The target is a bacterial DinB superfamily protein.

Target sequence: MLKESLKTIFSRDLKKLQTEIEQYQNERNIWLTDHNISNSAGNLCLHLVGNLNTYIGKELGKTEYIRDRPLEFSLKDVPRAELVHKIEATIQMVNDTLNDLTEDDLNRDYPAVKVVEGGSSTGFMLIHLAAHLGYHLGQINYHRRLLDL

Starting minibinder sequence: MKKSFSNIDFKRIAALGFRFYPAEDAAGFLERLKREGLVFVEYEFKEGTVYVIDYRGKAYLALESPERVTIYRKPDYDWDDILQVGLILFEANQ

Here is the predicted structure of the unmutated complex.
């Protein structure tokens, strides 16, 4: 079933994100940027938290999350423990929200954004968000491997 | 009820990095974008239609009315940018 696959993928990849943040040998390196790397791993982590808490938490789970997207990219040196806490809270929010959805809910149009002509299904939006998570997780992995020296 | 383009929060669109794209033939270019690109967002307003289109890896935001076509571009876009523009357009049409 699509719902159970999405729960598995989000849980797997968010736990991997947590592991990637925890694996930095030097915590300050989470926030490094370079000429060819405009976004630090810390900023990408905050971006993923804001993205998922908005499009899953607020829009589907009806949480009261208020996103400050510019702040996701301007913050520096947020303590690692705080990043991990935000990831853990995001894992819980995703699990809670997806547990409350039915397969029929996944077939209905996503409530706010129409991504394709005539709207897109909630199931498609969740697949889109999972792909987005994987994309940035890959960037964070490579950031750590290249810059956590 | 359809709302006006004037409800669109262009400050937020600019903050996302979309910039005015000067095209010699904006209407012709939009027709190419629609034909050859991937249309992610299509929203009807009172004056016409707003599109968000990926064409060759770049995001284009186009406002099409009978009088003119206005195009904005973000060349290095993220999927979240598309969702944010979609949300801005959805909110404008409420």
């Amino acid at each position: 079933m699509l719902k159970e696959s999405l729960k598995t993928i989000f849980s797997r990849d968010l736990k991997k994100l947590q592991t990637e943040i925890e694996q930095y040998q030097n915590e300050r390196n989470i926030w490094l940027t370079d000429h060819n790397i405009s976004n630090s791993a810390g900023n990408l982590c905050l971006h993923l938290v804001g993205n998922l808490n908005t499009y899953i938490g607020k829009e589907l789970g009806k949480t009261e999350y208020i996103r400050d997207r510019p702040l996701e990219f301007s913050l520096k040196d947020v303590p690692r423990a705080e990043l991990v806490h935000k990831i853990e809270a995001t894992i819980q929010m995703v699990n809670d929200t997806l547990n409350d959805l039915t397969e029929d809910d996944l077939n209905r149009d996503y409530p706010a954004v129409k991504v394709v002509e005539g709207g897109s299904s909630t199931g498609f939006m969740l697949i889109h968000l999972a792909a987005h998570l994987g994309y940035h997780l890959g960037q964070i992995n490579y950031h750590r491997r290249l810059l956590d020296l | 009820m359809k709302k006006s383009f004037s409800n669109i929060d262009f400050k937020r669109i600019a903050a996302l990095g979309f910039r005015f794209y000067p095209a010699e033939d904006a209407a012709g270019f939009l027709e190419r974008l629609k034909r050859e690109g991937l249309v992610f967002v299509e929203y009807e307003f009172k004056e016409g239609t707003v599109y968000v289109i990926d064409y060759r890896g770049k995001a284009y935001l186009a406002l099409e009315s009978p009088e003119r076509v206005t195009i904005y571009r973000k060349p290095d876009y993220d999927w979240d940018d598309i969702l944010q523009v979609g949300l801005i357009l959805f909110e404008a049409n409420q």

All structures and binding effects described here were predicted by computation, and none was measured in an experiment.

## Candidate 1: Phe40Trp + Trp79Phe

Phe40Trp + Trp79Phe was predicted to be beneficial relative to the starting design. In the binder's first strand, Trp40 kept the main-chain hydrogen bond to target Val116 and added packing against Val115 and His128. In the binder's third helix, Phe79 lay against target His128, as the tryptophan had. The larger ring at position 40 plausibly covered more of this surface, although neither substitution was tested alone. This candidate became the template for further changes.

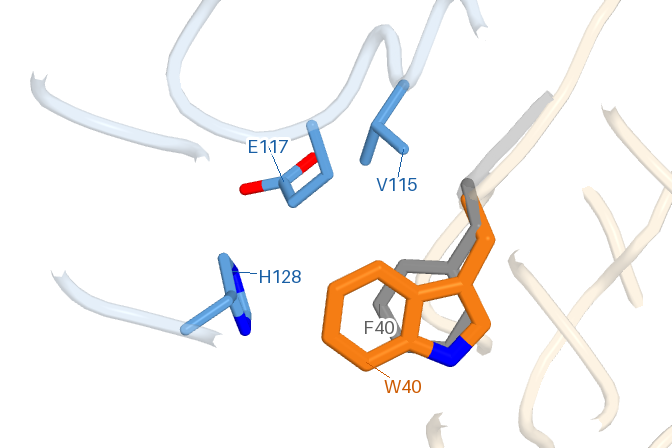
Phe40Trp beside target Val115, Glu117 and His128, with the old side chain in gray, the new one in orange and target residues in blue. In every panel, a dashed line is a polar contact in that particular model; only those that persist from model to model count as bonds in the text.

## Candidate 2: Gly86Ala + Leu87Gln

Predicted affinity rose with Gly86Ala + Leu87Gln, both in helix 3. Gly86 had only grazed target Val113, whereas alanine also brushed Lys114 and Val115. Gln87 sat more loosely against Val113 than leucine had. Elsewhere, binder Trp40 gained packing against target Val116, and binder Phe90 left target Ala112. Alanine may have steadied the helix, but its share of the gain could not be separated. Both substitutions were kept.

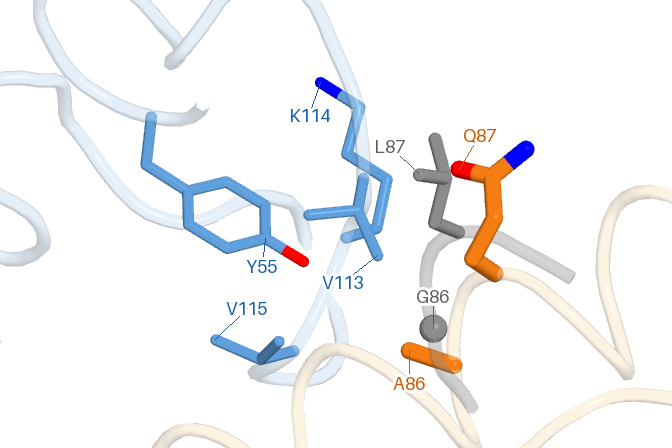
Gly86Ala + Leu87Gln with target Tyr55, Val113, Lys114 and Val115.

## Candidate 3: Asp78Leu + Leu83Arg

Asp78Leu + Leu83Arg was predicted to be strongly deleterious, and the template stood. The candidate could not be placed reliably on the target, so only the old contacts offered clues. Asp78, in the loop before helix 3, had hydrogen-bonded to target His47, His132 and His136, which a leucine side chain cannot do. Leu83 had nestled against target Tyr55, Val115 and Met125, a hydrophobic setting ill suited to a charge. Either change might have done the damage.

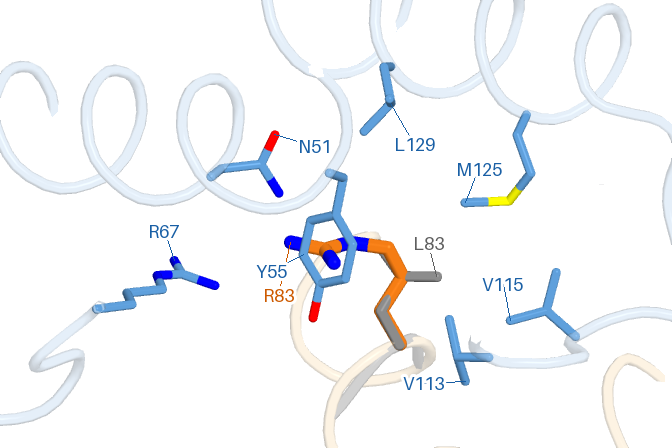
Leu83Arg superimposed on the earlier pose, with target Asn51, Tyr55, Arg67, Val113, Val115, Met125 and Leu129.

## Candidate 4: Pro75Ala

With Pro75Ala, the modelled interface deteriorated. Neither residue at this loop position made lasting contact with the target, yet binder Trp40 lost its packing against target Val116. Proline restricts the backbone and may have helped position the binding surface indirectly. It stayed in the template.

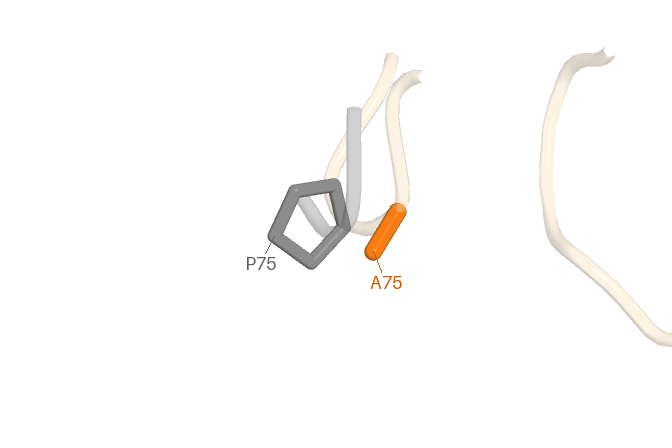
Pro75Ala, with no target residue near enough to be shown.

## Candidate 5: Lys3Arg + Gln84Glu

Lys3Arg + Gln84Glu lowered predicted affinity. Loop position 3 had no stable target contact before or after. In helix 3, Glu84 still leaned on target Arg69 but lacked the glutamine's hydrogen bond to Tyr55. Binder Trp40 also came away from target His128, while binder Phe90 regained target Ala112. The missing hydrogen bond was a plausible cause, though the pairing left this unproven. Neither substitution was kept.

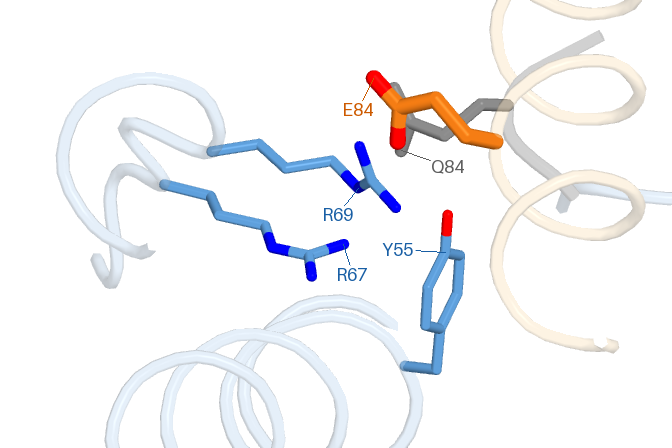
Gln84Glu with target Tyr55, Arg67 and Arg69.

## Candidate 6: Phe90Lys

The modelled interface improved with Phe90Lys. In the template, this helix 3 phenylalanine had no consistent partner on the target, whereas lysine formed a hydrogen bond to the backbone of target Ala112. The gain could have come from that bond or simply from replacing an idle hydrophobic ring with a polar side chain. Lys90 joined the template.

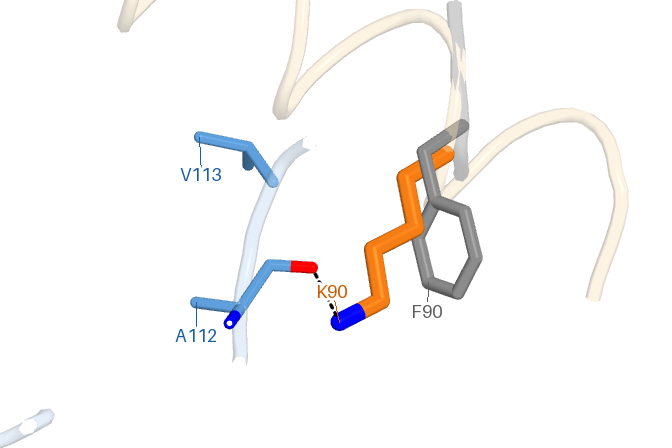
Phe90Lys with target Ala112 and Val113.

## Candidate 7: Leu83Val

Predicted affinity fell sharply with Leu83Val. Valine still touched target Tyr55 and Met125, but binder Phe79, a helical turn away, lost its packing against target Leu129 and His132. A shorter, beta-branched side chain probably filled the site less well and altered the seating of helix 3. Leucine was retained.

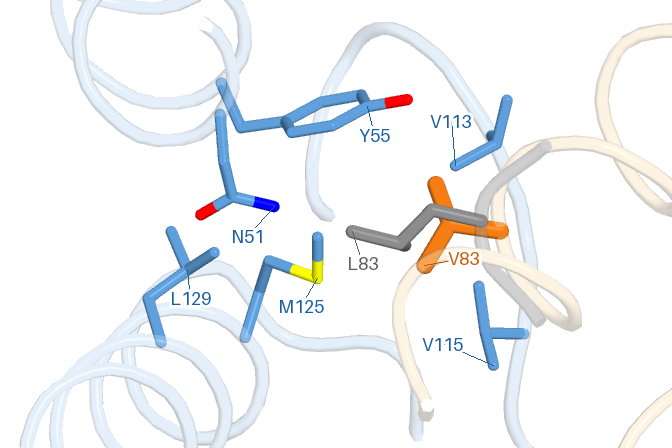
Leu83Val among target Asn51, Tyr55, Val113, Val115, Met125 and Leu129.

## Candidate 8: Leu83Tyr

Leu83Tyr was predicted to be highly deleterious. Tyrosine preserved the contacts with target Tyr55 and Met125, reached Leu129 and hydrogen-bonded to His128. However, binder Phe79 lost its hold on target Met125 and Leu129. Since both a smaller and a larger residue disturbed Phe79, position 83 appeared to need a close fit that let its neighbour pack too. The template was unchanged.

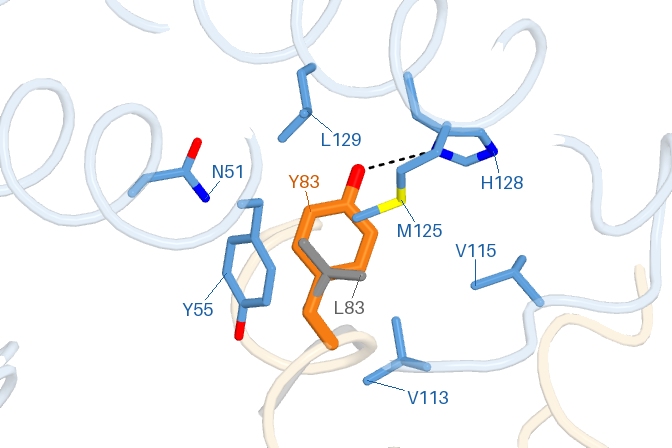
Leu83Tyr among target Asn51, Tyr55, Val113, Val115, Met125, His128 and Leu129.

## Candidate 9: Phe79Leu

Phe79Leu caused the modelled interface to deteriorate. At the start of helix 3, phenylalanine had spanned target Met125, His128, Leu129 and His132, while leucine reached only the histidines. Binder Asp78 also stopped packing against target His132. The broad, flat ring seemed to cover this patch better than a smaller aliphatic group could, and Phe79 remained.

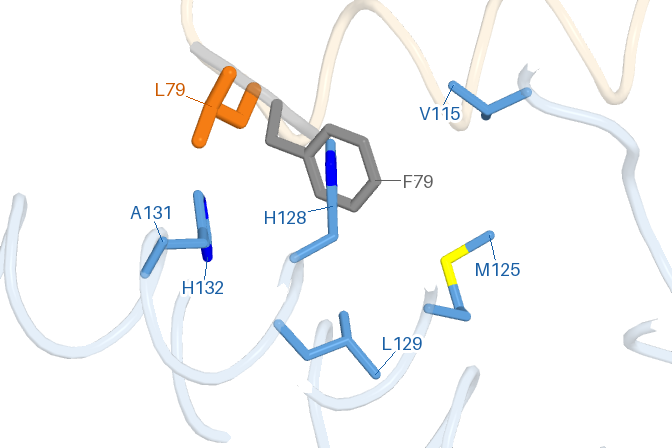
Phe79Leu with target Val115, Met125, His128, Leu129, Ala131 and His132.

## Candidate 10: Asp80Asn

Asp80Asn brought a steep fall in predicted affinity and was discarded. From helix 3, Asp80 had formed salt bridges with target Arg67 and Arg69, hydrogen-bonded to Asn51 and rested against His47. With asparagine, no trustworthy binding arrangement emerged. Because the two side chains are nearly the same size and shape, the negative charge was most likely what this site required.

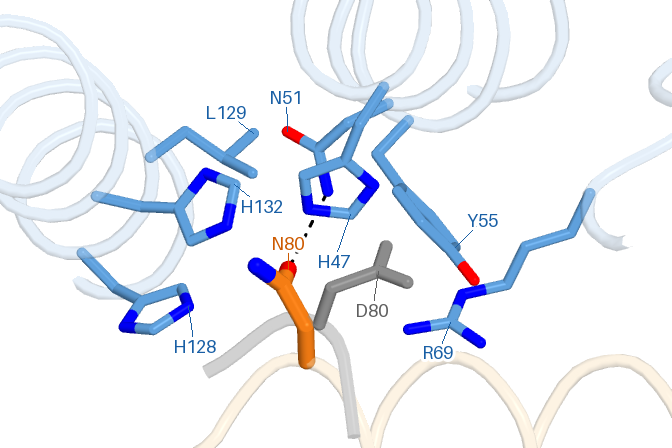
Asp80Asn with target His47, Asn51, Tyr55, Arg69, His128, Leu129 and His132.

## Candidate 11: Tyr77Ile + Ile82Trp

The modelled interface deteriorated greatly with Tyr77Ile + Ile82Trp. Loop residue 77, previously without a stable contact, now skimmed target Tyr135, and helix 3 residue 82 traded a glancing contact with target Val115 for one with His128. Meanwhile, binder Asp78 lost packing against target His132, as did binder Phe79 against target Met125 and Leu129. The bulky tryptophan may have crowded these anchors, though Ile77 could also have contributed. Both were dropped.

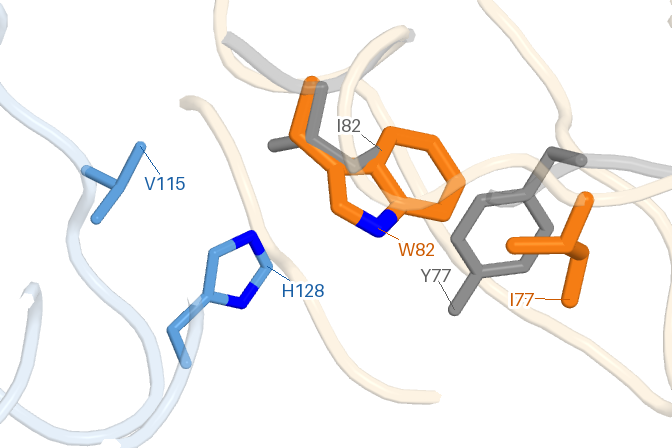
Tyr77Ile + Ile82Trp with target Val115 and His128.

## Candidate 12: Lys90Asn

Lys90Asn was predicted to be about neutral. The hydrogen bond to the backbone of target Ala112 disappeared, and asparagine found no lasting replacement. That bond therefore seemed to matter little, suggesting that the earlier gain here came mainly from removing phenylalanine. The template kept Lys90.

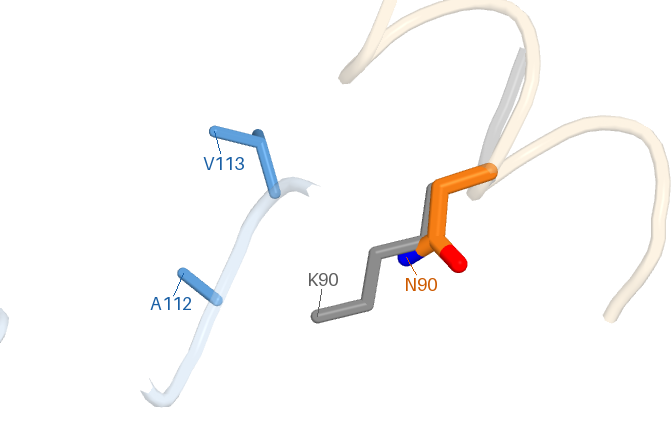
Lys90Asn with target Ala112 and Val113.

## Candidate 13: Asp81Leu

Asp81Leu raised predicted affinity. This helix 3 position gave up a salt bridge to target Arg69 for no persistent contact, and binder Ala86 lost packing against target Val113, so the contacts did not explain the gain. Leucine favors helices more than aspartate does, and it might also have relieved repulsion near binder Asp78 and Asp80. Leu81 was carried forward.

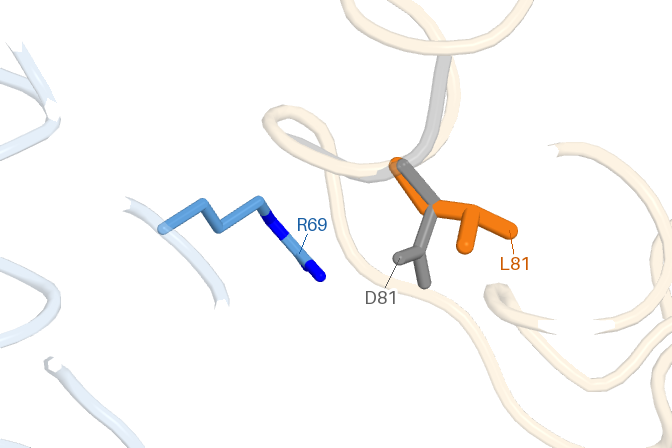
Asp81Leu with target Arg69.

## Candidate 14: Leu33Ala

Leu33Ala was predicted to be deleterious. Neither side chain at this helix 2 position engaged the target, and new packing between binder Leu38 and target Glu117 did not account for a loss. Trimming the leucine may have loosened the binder's own fold. The template kept Leu33.

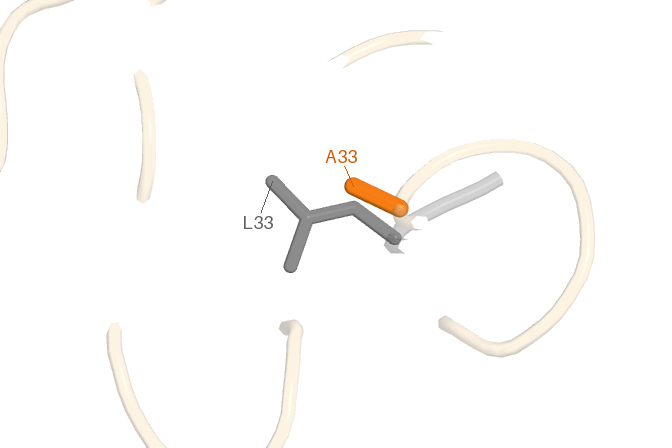
Leu33Ala, with no target residue within drawing distance.

## Candidate 15: Ser4Pro

Predicted affinity fell with Ser4Pro, which was not adopted. This loop position had no regular target partner in either form, and binder Leu38 again picked up target Glu117. The contacts gave no clear reason, although proline could have strained the local backbone.

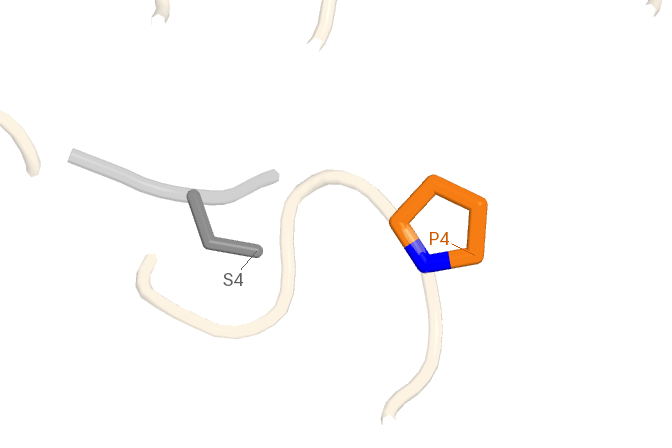
Ser4Pro, with the old binder superimposed on the new pose and no target residue close enough to show.

## The final design

Candidate 13 was the best overall, carrying Phe40Trp + Trp79Phe + Asp81Leu + Gly86Ala + Leu87Gln + Phe90Lys. Its interface was modelled with confidence and was predicted to be far better than that of the starting design.

Final sequence: MKKSFSNIDFKRIAALGFRFYPAEDAAGFLERLKREGLVWVEYEFKEGTVYVIDYRGKAYLALESPERVTIYRKPDYDFDLILQVAQILKEANQ

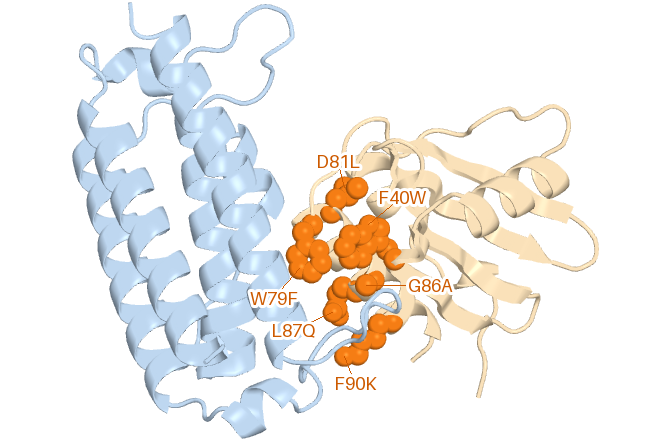
The final complex, with the target in pale blue, the binder in pale orange and side chains that differ from the start as orange spheres.

## What the target wants from a binder

The predictions favored an interface built on helix 3 and the loop entering it. On the polar side, binder Asp80 needed its negative charge beside target Arg67 and Arg69. Binder Asp78 bonded to target His47, His132 and His136, and binder Gln84 to target Tyr55, although each was changed only alongside another substitution. On the hydrophobic side, the models preferred phenylalanine at binder position 79, across target Met125, His128, Leu129 and His132, and leucine at 83, against target Tyr55 and Met125.

Around this core, binder Trp40 paired its backbone with target Val116 and packed against His128. It arrived in a favorable pair, as did binder Ala86 and Gln87. Binder position 90 appeared to suit a polar residue, and position 81 did better with leucine than with a salt-bridging aspartate.

The predictions argued against neutralizing Asp80, resizing Leu83 or adding contacts at the expense of Phe79 packing. They also favored keeping binder Ser4, Leu33 and Pro75, where the substitutions tried were costly even without direct target contact.